Scientist: The target is a DUF3263 domain-containing protein from Rhodococcus: MTHDEHSMLAFAMKWLPYGGGDEQMLPEFGLVPSAFYQRLQTMLISRAFLGIEFATRQQLLEQCAVKLSSPAEPIRRKRKGAQIA

The starting antibody Fv, numbered sequentially along its heavy (HC) and light (LC) chains, is: VH: DVQLQESGPSLVKPSQTLSLTCSVTGDSITLNEWSWIRKFPGNRLEYMGYVSPSGSTYYNPSLKSRISITRDTSKNQYYLDLNSVTTEDTATYYCANLFLDYWGQGTLVTVSA VL: DIVLTQSPATLSVTPGNSVSLSCRASQSVKGFLHWYQQKSHESPRLLIKYATTLESGIPSRFSGSGSGTDFTLSINSVETEDFGMYFCQQSKKESFTFGGGTKLEIK

This is the structural model for those sequences.
């Protein structure tokens, strides 16, 4: 795992409890959030050992999926009781 | 390319320990988590557990601590030991990585008196 | 444990027709649902990861959809090489579980 990959993973773990550090990604990494989350997702689904807990890996993957799938979807129709995310 | 190959006995008697080896080529076993899975007659798949690069393990509670997954990094191999087997442990045993995208070919182990 | 229920148990299809296979989870697995194909005397082969992502090398006639508890594997224009068993598997928890499978067979 490269120095940049270590830094991205550490950053993502730091901001995970706060909904992500989207506004800090351009200043710190030169990446817009979509590029950051795409690279993070690729790292997390790789076969390489990352040294993080299983539950944390799953939480980060969930965050990536949310951030990459619908960041600009202000009105999202959900069916009560039929849709569990 | 990562390749996994199971080896071990095809017949084990009840109450004995089932011992299998997975030989990994094309990658170092110190770089990934490595799994055992089994398929029973009737096509039921059961995840058995994994060993991590640090040597820590996860075991399926259904195996009631009968299971041990260990490794030998100098041989690039990891192992399954399943103690006190019964005929209900008859299955095809697979080695795989944690994310189950690389699988060995599988080895049928029959437990019979 | 998270139980995965697959339906139907057997699906007979004429090559060229399209089919859908269902997997339902006993509790939400969010997007941590994967699909495998297993032909006779072969190891399982990953088709779809994380509900919707096609694994490299898998034909584009395979697709996955769903999240939470209800998931679908779709095969557009079934080919003769597609017959065999299909399993879903969840990785939401370390206690990975598999569905009981759907057998896809020639009609």
């Amino acid at each position: 795992m490269t120095h940049d990959e270590h830094s991205m993973l550490a950053f993502a773990m730091k901001w995970l409890p706060y909904g992500g550090g989207d506004e800090q990604m351009l200043p710190e990494f030169g990446l817009v959030p979509s590029a950051f989350y795409q690279r993070l997702q690729t790292m997390l689904i790789s076969r390489a050992f990352l040294g993080i807990e299983f539950a944390t890996r799953q939480q980060l993957l969930e965050q990536c999926a949310v951030k990459l799938s619908s960041p600009a979807e202000p009105i999202r129709r959900k069916r009560k009781g039929a849709q569990i995310a | 390319d990562v390749q996994l190959q199971e080896s071990g006995p095809s017949l084990v008697k009840p109450s004995q320990t089932l011992s299998l080896t997975c030989s990994v080529t094309g990658d170092s076993i110190t770089l990934n988590e490595w799994s055992w899975i089994r398929k029973f007659p009737g096509n039921r798949l059961e995840y058995m557990g994994y060993v991590s690069p640090s040597g820590s393990t996860y075991y399926n509670p259904s195996l009631k601590s009968r299971i041990s997954i260990t490794r030998d990094t100098s041989k690039n191999q990891y192992y399954l030991d399943l103690n006190s087997v019964t005929t209900e442990d008859t299955a095809t045993y697979y080695c795989a990585n944690l994310f189950l995208d690389y699988w060995g070919q599988g080895t049928l182990v029959t437990v019979s008196a | 444990d998270i139980v995965l229920t697959q339906s139907p148990a057997t699906l007979s299809v004429t090559p060229g027709n399209s089919v859908s296979l269902s997997c339902r989870a006993s509790q939400s697995v969010k997007g941590f649902l994967h699909w495998y194909q297993q032909k006779s005397h072969e190891s399982p082969r990953l088709l779809i990861k994380y509900a919707t992502t096609l694994e490299s090398g898998i034909p584009s006639r395979f697709s996955g959809s769903g999240s939470g508890t209800d998931f679908t594997l779709s095969i557009n224009s079934v080919e003769t090489e597609d017959f065999g068993m299909y399993f879903c598997q969840q990785s939401k928890k370390e206690s990975f579980t598999f569905g009981g499978g759907t057998k896809l067979e020639i009609k």

Colleague: All structures and binding effects here are predicted from computer models, not measured.

Scientist: What's your verdict on tyrosine in place of LC Ser91 with leucine in place of LC Phe96: help, hindrance or neither?

Colleague: A predicted hindrance. Tyr91 keeps serine's backbone hydrogen bond to target Gln58, but Leu96 loses the ring's contact with target Phe54, and the pose shifts. The starting design remains the reference.

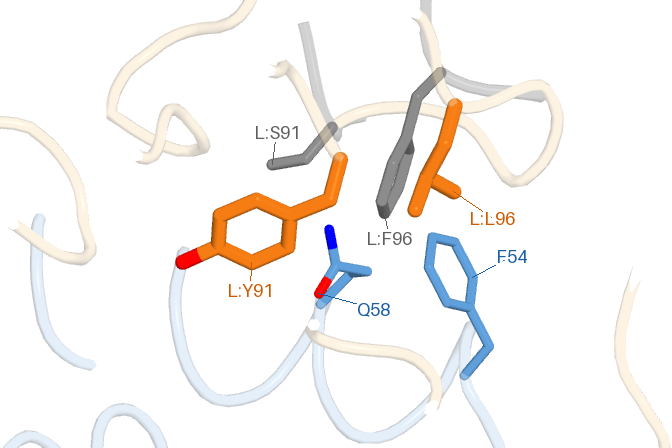
LC Ser91 to tyrosine and Phe96 to leucine near target Phe54 and Gln58, with old side chains gray, new ones orange and target residues blue. Each close-up shows one of several predicted models, with close polar atoms joined by dashes; the text follows the consensus of the predictions, so the two can differ.

Scientist: What's the outcome of tryptophan in place of LC Ser91 and asparagine in place of LC Lys92?

Colleague: A reduction in predicted binding. Trp91 adds packing against target Phe54 and Gln58, but Asn92 drops lysine's faint contacts, and LC Glu94 leaves Phe54 as the pose moves. The bulkier ring may displace its neighbors.

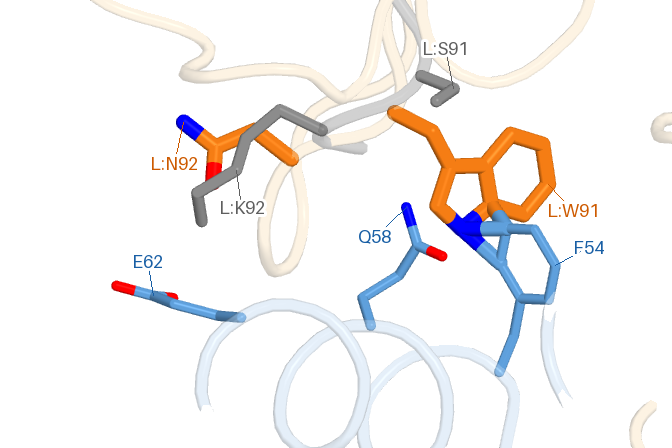
LC Ser91 to tryptophan and Lys92 to asparagine, with target Phe54, Gln58 and Glu62.

Scientist: Weaker or stronger: valine in place of HC Tyr50 and leucine in place of LC Tyr50?

Colleague: Much weaker in the prediction, with no reliable pose. In the reference, the HC tyrosine only grazes target Phe54, while the LC tyrosine lies against target Ile45 and Leu61. Smaller side chains may cover these hydrophobic residues poorly.

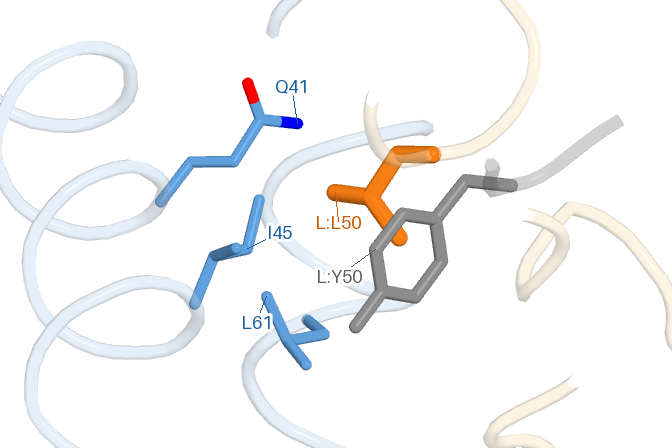
LC Tyr50 to leucine, with target Gln41, Ile45 and Leu61.

Scientist: Is a variant with tyrosine in place of HC Leu31 and phenylalanine in place of HC Glu33 worth synthesizing?

Colleague: No, it is expected to bind far worse, and its placement is uncertain. Leu31 only brushes target Phe49 and Glu33 has no stable contact, so the original contacts don't explain the drop.

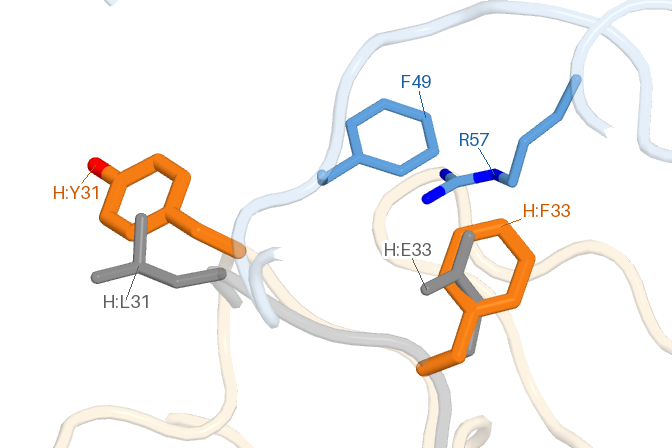
HC Leu31 to tyrosine and Glu33 to phenylalanine, overlaid on the reference pose near target Phe49 and Arg57.

Scientist: Summarise the consequence of phenylalanine in place of HC Glu33 with arginine in place of LC Lys92.

Colleague: Sharply reduced predicted binding, again without a dependable pose. Arginine preserves the charge at a lightly touching position. Both variants containing Phe33 fare badly, suggesting that a ring fits poorly there, though neither isolates it.

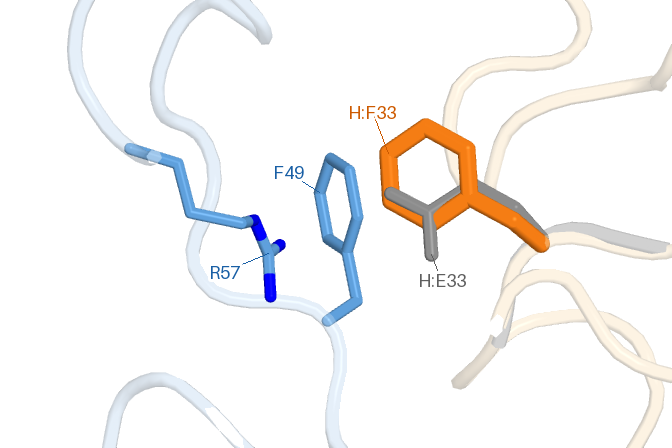
HC Glu33 to phenylalanine, overlaid on the reference pose near target Phe49 and Arg57.

Scientist: Your verdict on tyrosine in place of both LC Phe32 and LC Ser91?

Colleague: A major hindrance in the model, which cannot place this variant confidently. Phe32 normally rests on target Gln58, Leu61 and Glu62, and Ser91 also meets Gln58. An added hydroxyl and another ring may crowd that spot.

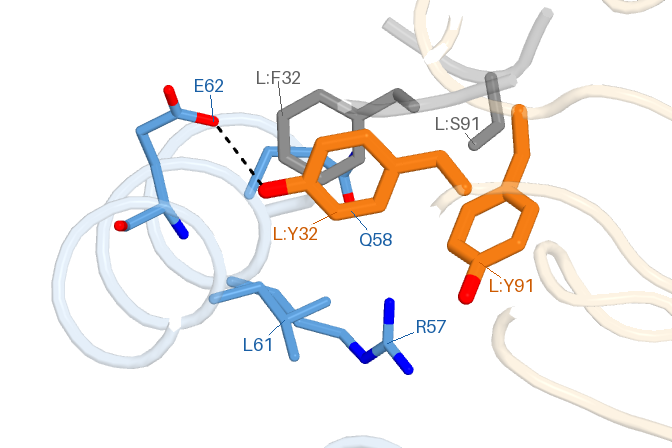
LC Phe32 and Ser91 to tyrosine, with target Arg57, Gln58, Leu61 and Glu62.

Scientist: What comes of leucine in place of LC Phe32 and arginine in place of LC Tyr50?

Colleague: A large predicted reduction, with no trustworthy pose. Both original rings touch target Leu61. Removing them and bringing a charge toward that hydrophobic patch plausibly undermines the packing.

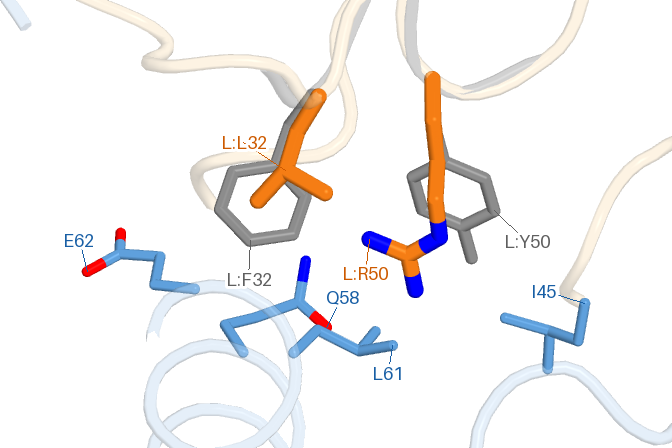
LC Tyr50 to arginine and Phe32 to leucine, overlaid on the reference pose with target Ile45, Gln58, Leu61 and Glu62.

Scientist: Weaker or stronger with histidine in place of HC Asn32 and tryptophan in place of LC Phe32?

Colleague: Weaker, as modelled. His32 sits more fully against target Phe49 than asparagine does, but Trp32 loses target Gln58 while keeping Leu61 and Glu62. The larger ring may fit this helix less well.

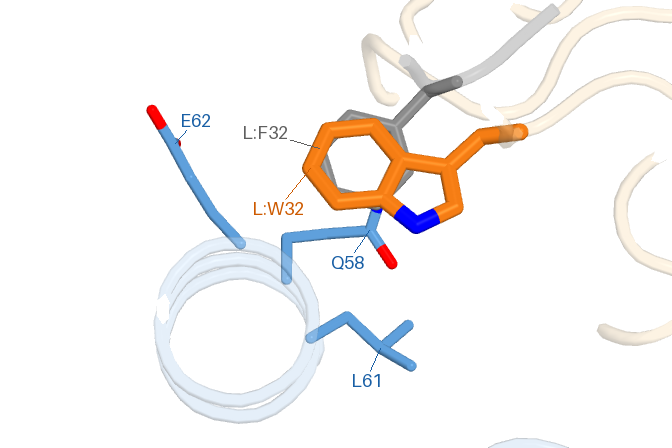
LC Phe32 to tryptophan, with target Gln58, Leu61 and Glu62.

Scientist: Would you synthesize isoleucine in place of HC Pro53 with phenylalanine in place of LC Tyr50?

Colleague: Yes, predicted binding improves, making this the reference. The pose shifts: Ile53 meets target Gly51 and Ile52, whereas proline touches Phe49, which HC Trp34 now covers. Phe50 keeps target Ile45 and Leu61 and adds Arg57 and Ile84. Broader nonpolar packing may explain the gain, but the credit can't be divided.

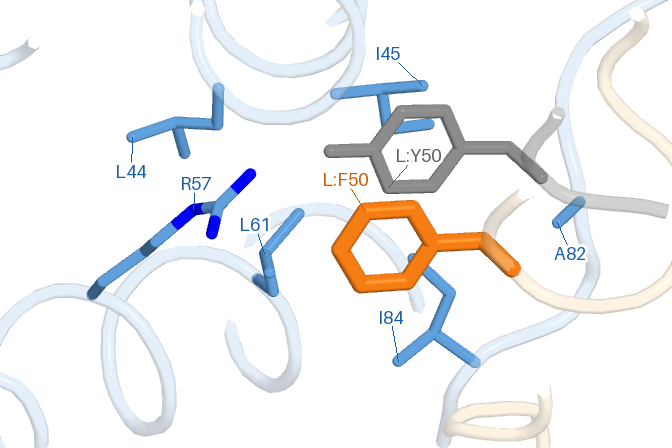
LC Tyr50 to phenylalanine, with target residues including Ile45, Arg57, Leu61 and Ile84.

Scientist: Summarise the effect of threonine in place of HC Ile53 and asparagine in place of LC Gly31.

Colleague: Reduced predicted binding. Smaller, more polar Thr53 lets go of target Gly51 and Ile52. Asn31 loses glycine's backbone hydrogen bond to target Ile84, and other LC contacts with that tail disappear too.

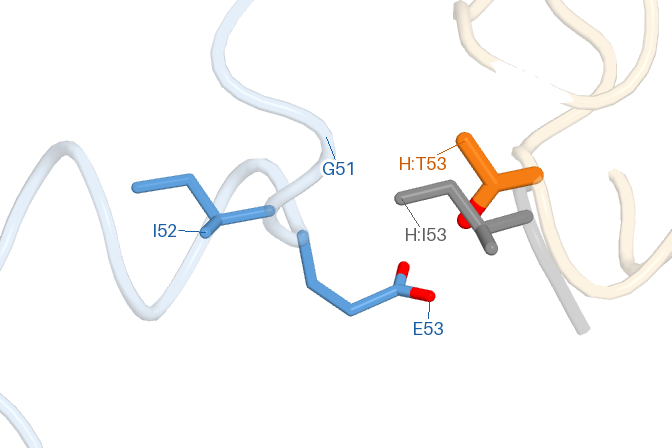
HC Ile53 to threonine, with target Gly51, Ile52 and Glu53.

Scientist: Help or hindrance: phenylalanine in place of LC Gly31 and tyrosine in place of LC Phe50?

Colleague: A predicted help, and the new reference. The tail contacts go here too, but Phe31 settles onto target Leu61 and Ala65, while the restored Tyr50 holds Ile45 and Leu61. Covering the helix's nonpolar face probably outweighs losing the tail.

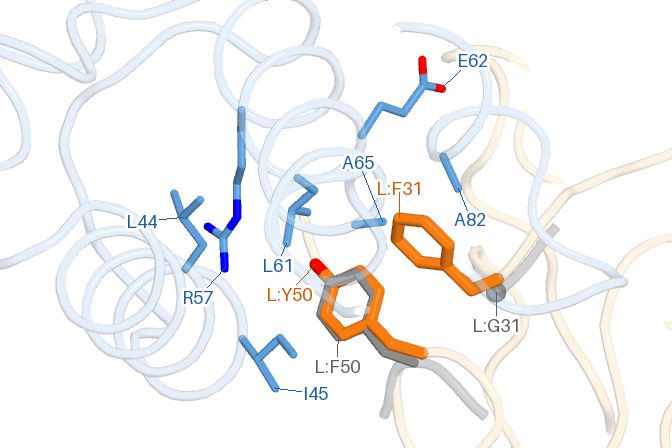
LC Phe50 to tyrosine and Gly31 to phenylalanine, with target residues including Ile45, Leu61 and Ala65.

Scientist: What's the outcome of serine in place of LC Phe31 and glycine in place of LC Lys92?

Colleague: A steep reduction in computed binding. Ser31 gives up target Leu61 and Ala65. Lys92 forms a salt bridge with target Glu62 in this reference, whereas glycine merely skims Gln58. Either loss could matter.

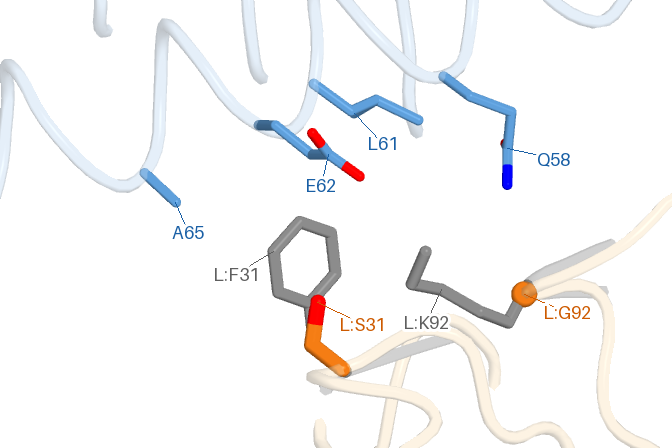
LC Phe31 to serine and Lys92 to glycine, with target Gln58, Leu61, Glu62 and Ala65.

Scientist: Weaker or stronger with glutamate in place of HC Phe99 and arginine in place of LC Phe32?

Colleague: Far weaker, by prediction. Glu99 gains a salt bridge to target Arg57 but loses Phe54. Arg32 trades the ring's packing for hydrogen bonds to target Gln58, and LC Phe31 lifts off the helix. The new polar bonds apparently cannot repay the lost packing.

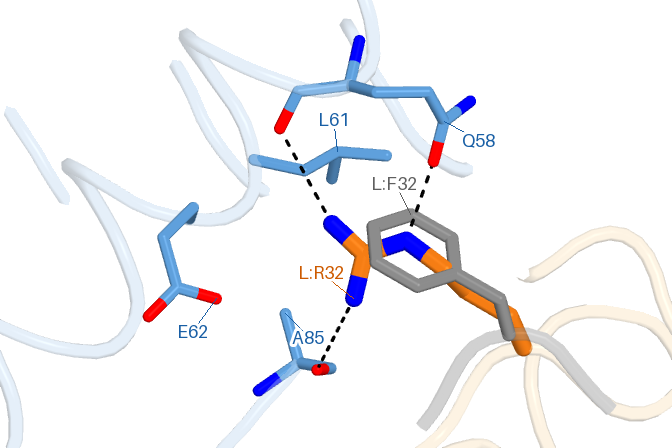
LC Phe32 to arginine, with target Gln58, Leu61, Glu62 and Ala85.

Scientist: Is alanine in place of HC Glu33 with arginine in place of HC Ser52 worth making?

Colleague: Likely, yes: modelled binding improves, so it becomes the reference. Unlike serine, Arg52 reaches target Glu53, and HC Ile53 and Ser54 gain backbone hydrogen bonds to it. Ala33 makes no lasting contact, but removes a negative charge that grazes the same glutamate. Both edits plausibly suit this acidic spot.

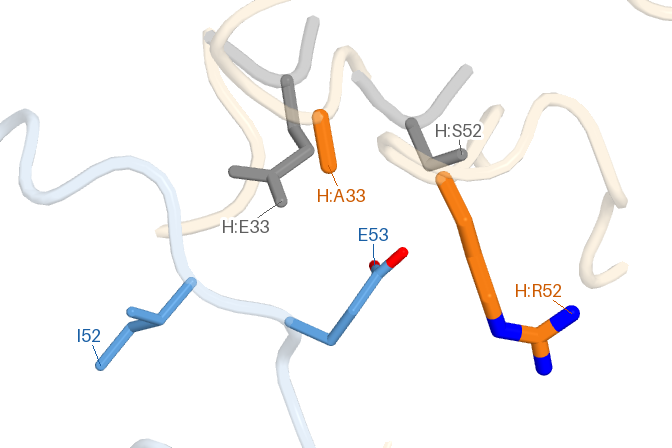
HC Glu33 to alanine and Ser52 to arginine, with target Ile52 and Glu53.

Scientist: Summarise tyrosine in place of HC Asn32 with glutamine in place of HC Phe99.

Colleague: Essentially unaltered predicted binding, so the reference stays. Tyr32 keeps target Phe49 and swaps a hydrogen bond to Gly51's backbone for packing. Gln99 keeps target Arg57 and exchanges Phe54 for Ala48. These trades may cancel.

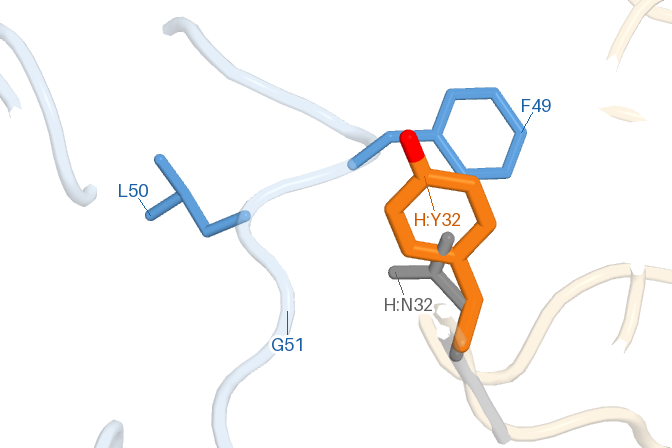
HC Asn32 to tyrosine, with target Phe49, Leu50 and Gly51.

Scientist: Your verdict on phenylalanine in place of HC Ile53 and tyrosine in place of LC Phe96?

Colleague: A hindrance in the predictions. Phe53 still lies along target Gly51 to Glu53, but it and HC Ser54 lose their backbone hydrogen bonds to Glu53. Tyr96 retains target Phe54, while HC Phe99 slips off it. The added bulk may disturb the fit.

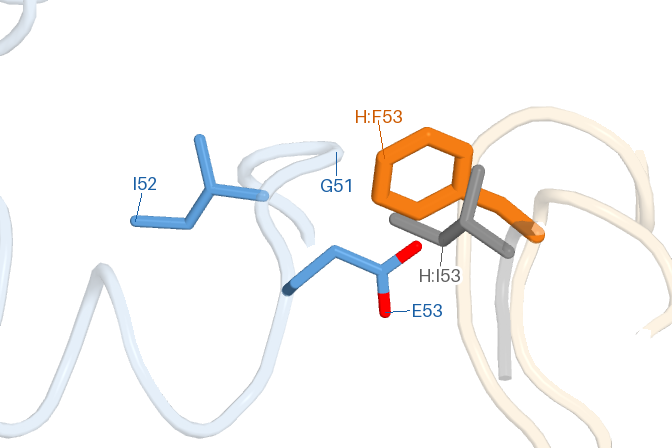
HC Ile53 to phenylalanine, with target Gly51, Ile52 and Glu53.

Scientist: Which design comes out best overall?

Colleague: The one carrying HC Ala33, Arg52 and Ile53 with LC Phe31. It has a confidently modelled interface and far better predicted binding than the start: VH: DVQLQESGPSLVKPSQTLSLTCSVTGDSITLNAWSWIRKFPGNRLEYMGYVRISGSTYYNPSLKSRISITRDTSKNQYYLDLNSVTTEDTATYYCANLFLDYWGQGTLVTVSA VL: DIVLTQSPATLSVTPGNSVSLSCRASQSVKFFLHWYQQKSHESPRLLIKYATTLESGIPSRFSGSGSGTDFTLSINSVETEDFGMYFCQQSKKESFTFGGGTKLEIK

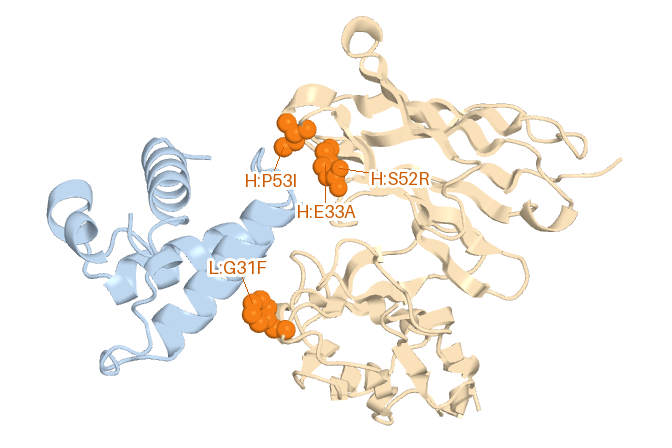
The final complex, with the target pale blue, the binder pale orange and side chains that differ from the start as orange spheres.

Scientist: So what does this target want from a binder?

Colleague: The predictions favor aromatic rings at LC 31, 32 and 50, surrounding target Leu61 and reaching Ile45 and Ala65, with LC lysines near Glu62 and a small serine at LC 91 beside Gln58. Target Phe54 is covered by HC Leu98 and Phe99 and LC Phe96, though HC 99 tolerates glutamine in one pairing. HC Asn32, Trp34 and Tyr102 gather around target Phe49. Along the target's Gly51 to Glu53 loop, the models prefer isoleucine at HC 53, arginine at HC 52, a small neutral residue at HC 33 and intact backbone hydrogen bonds.

They disfavor rings at HC 33 or LC 91, any tested replacement of LC Phe32, and trading the rings around target Leu61 for small or charged side chains. Since the edits all come in pairs, each single-position preference remains an inference.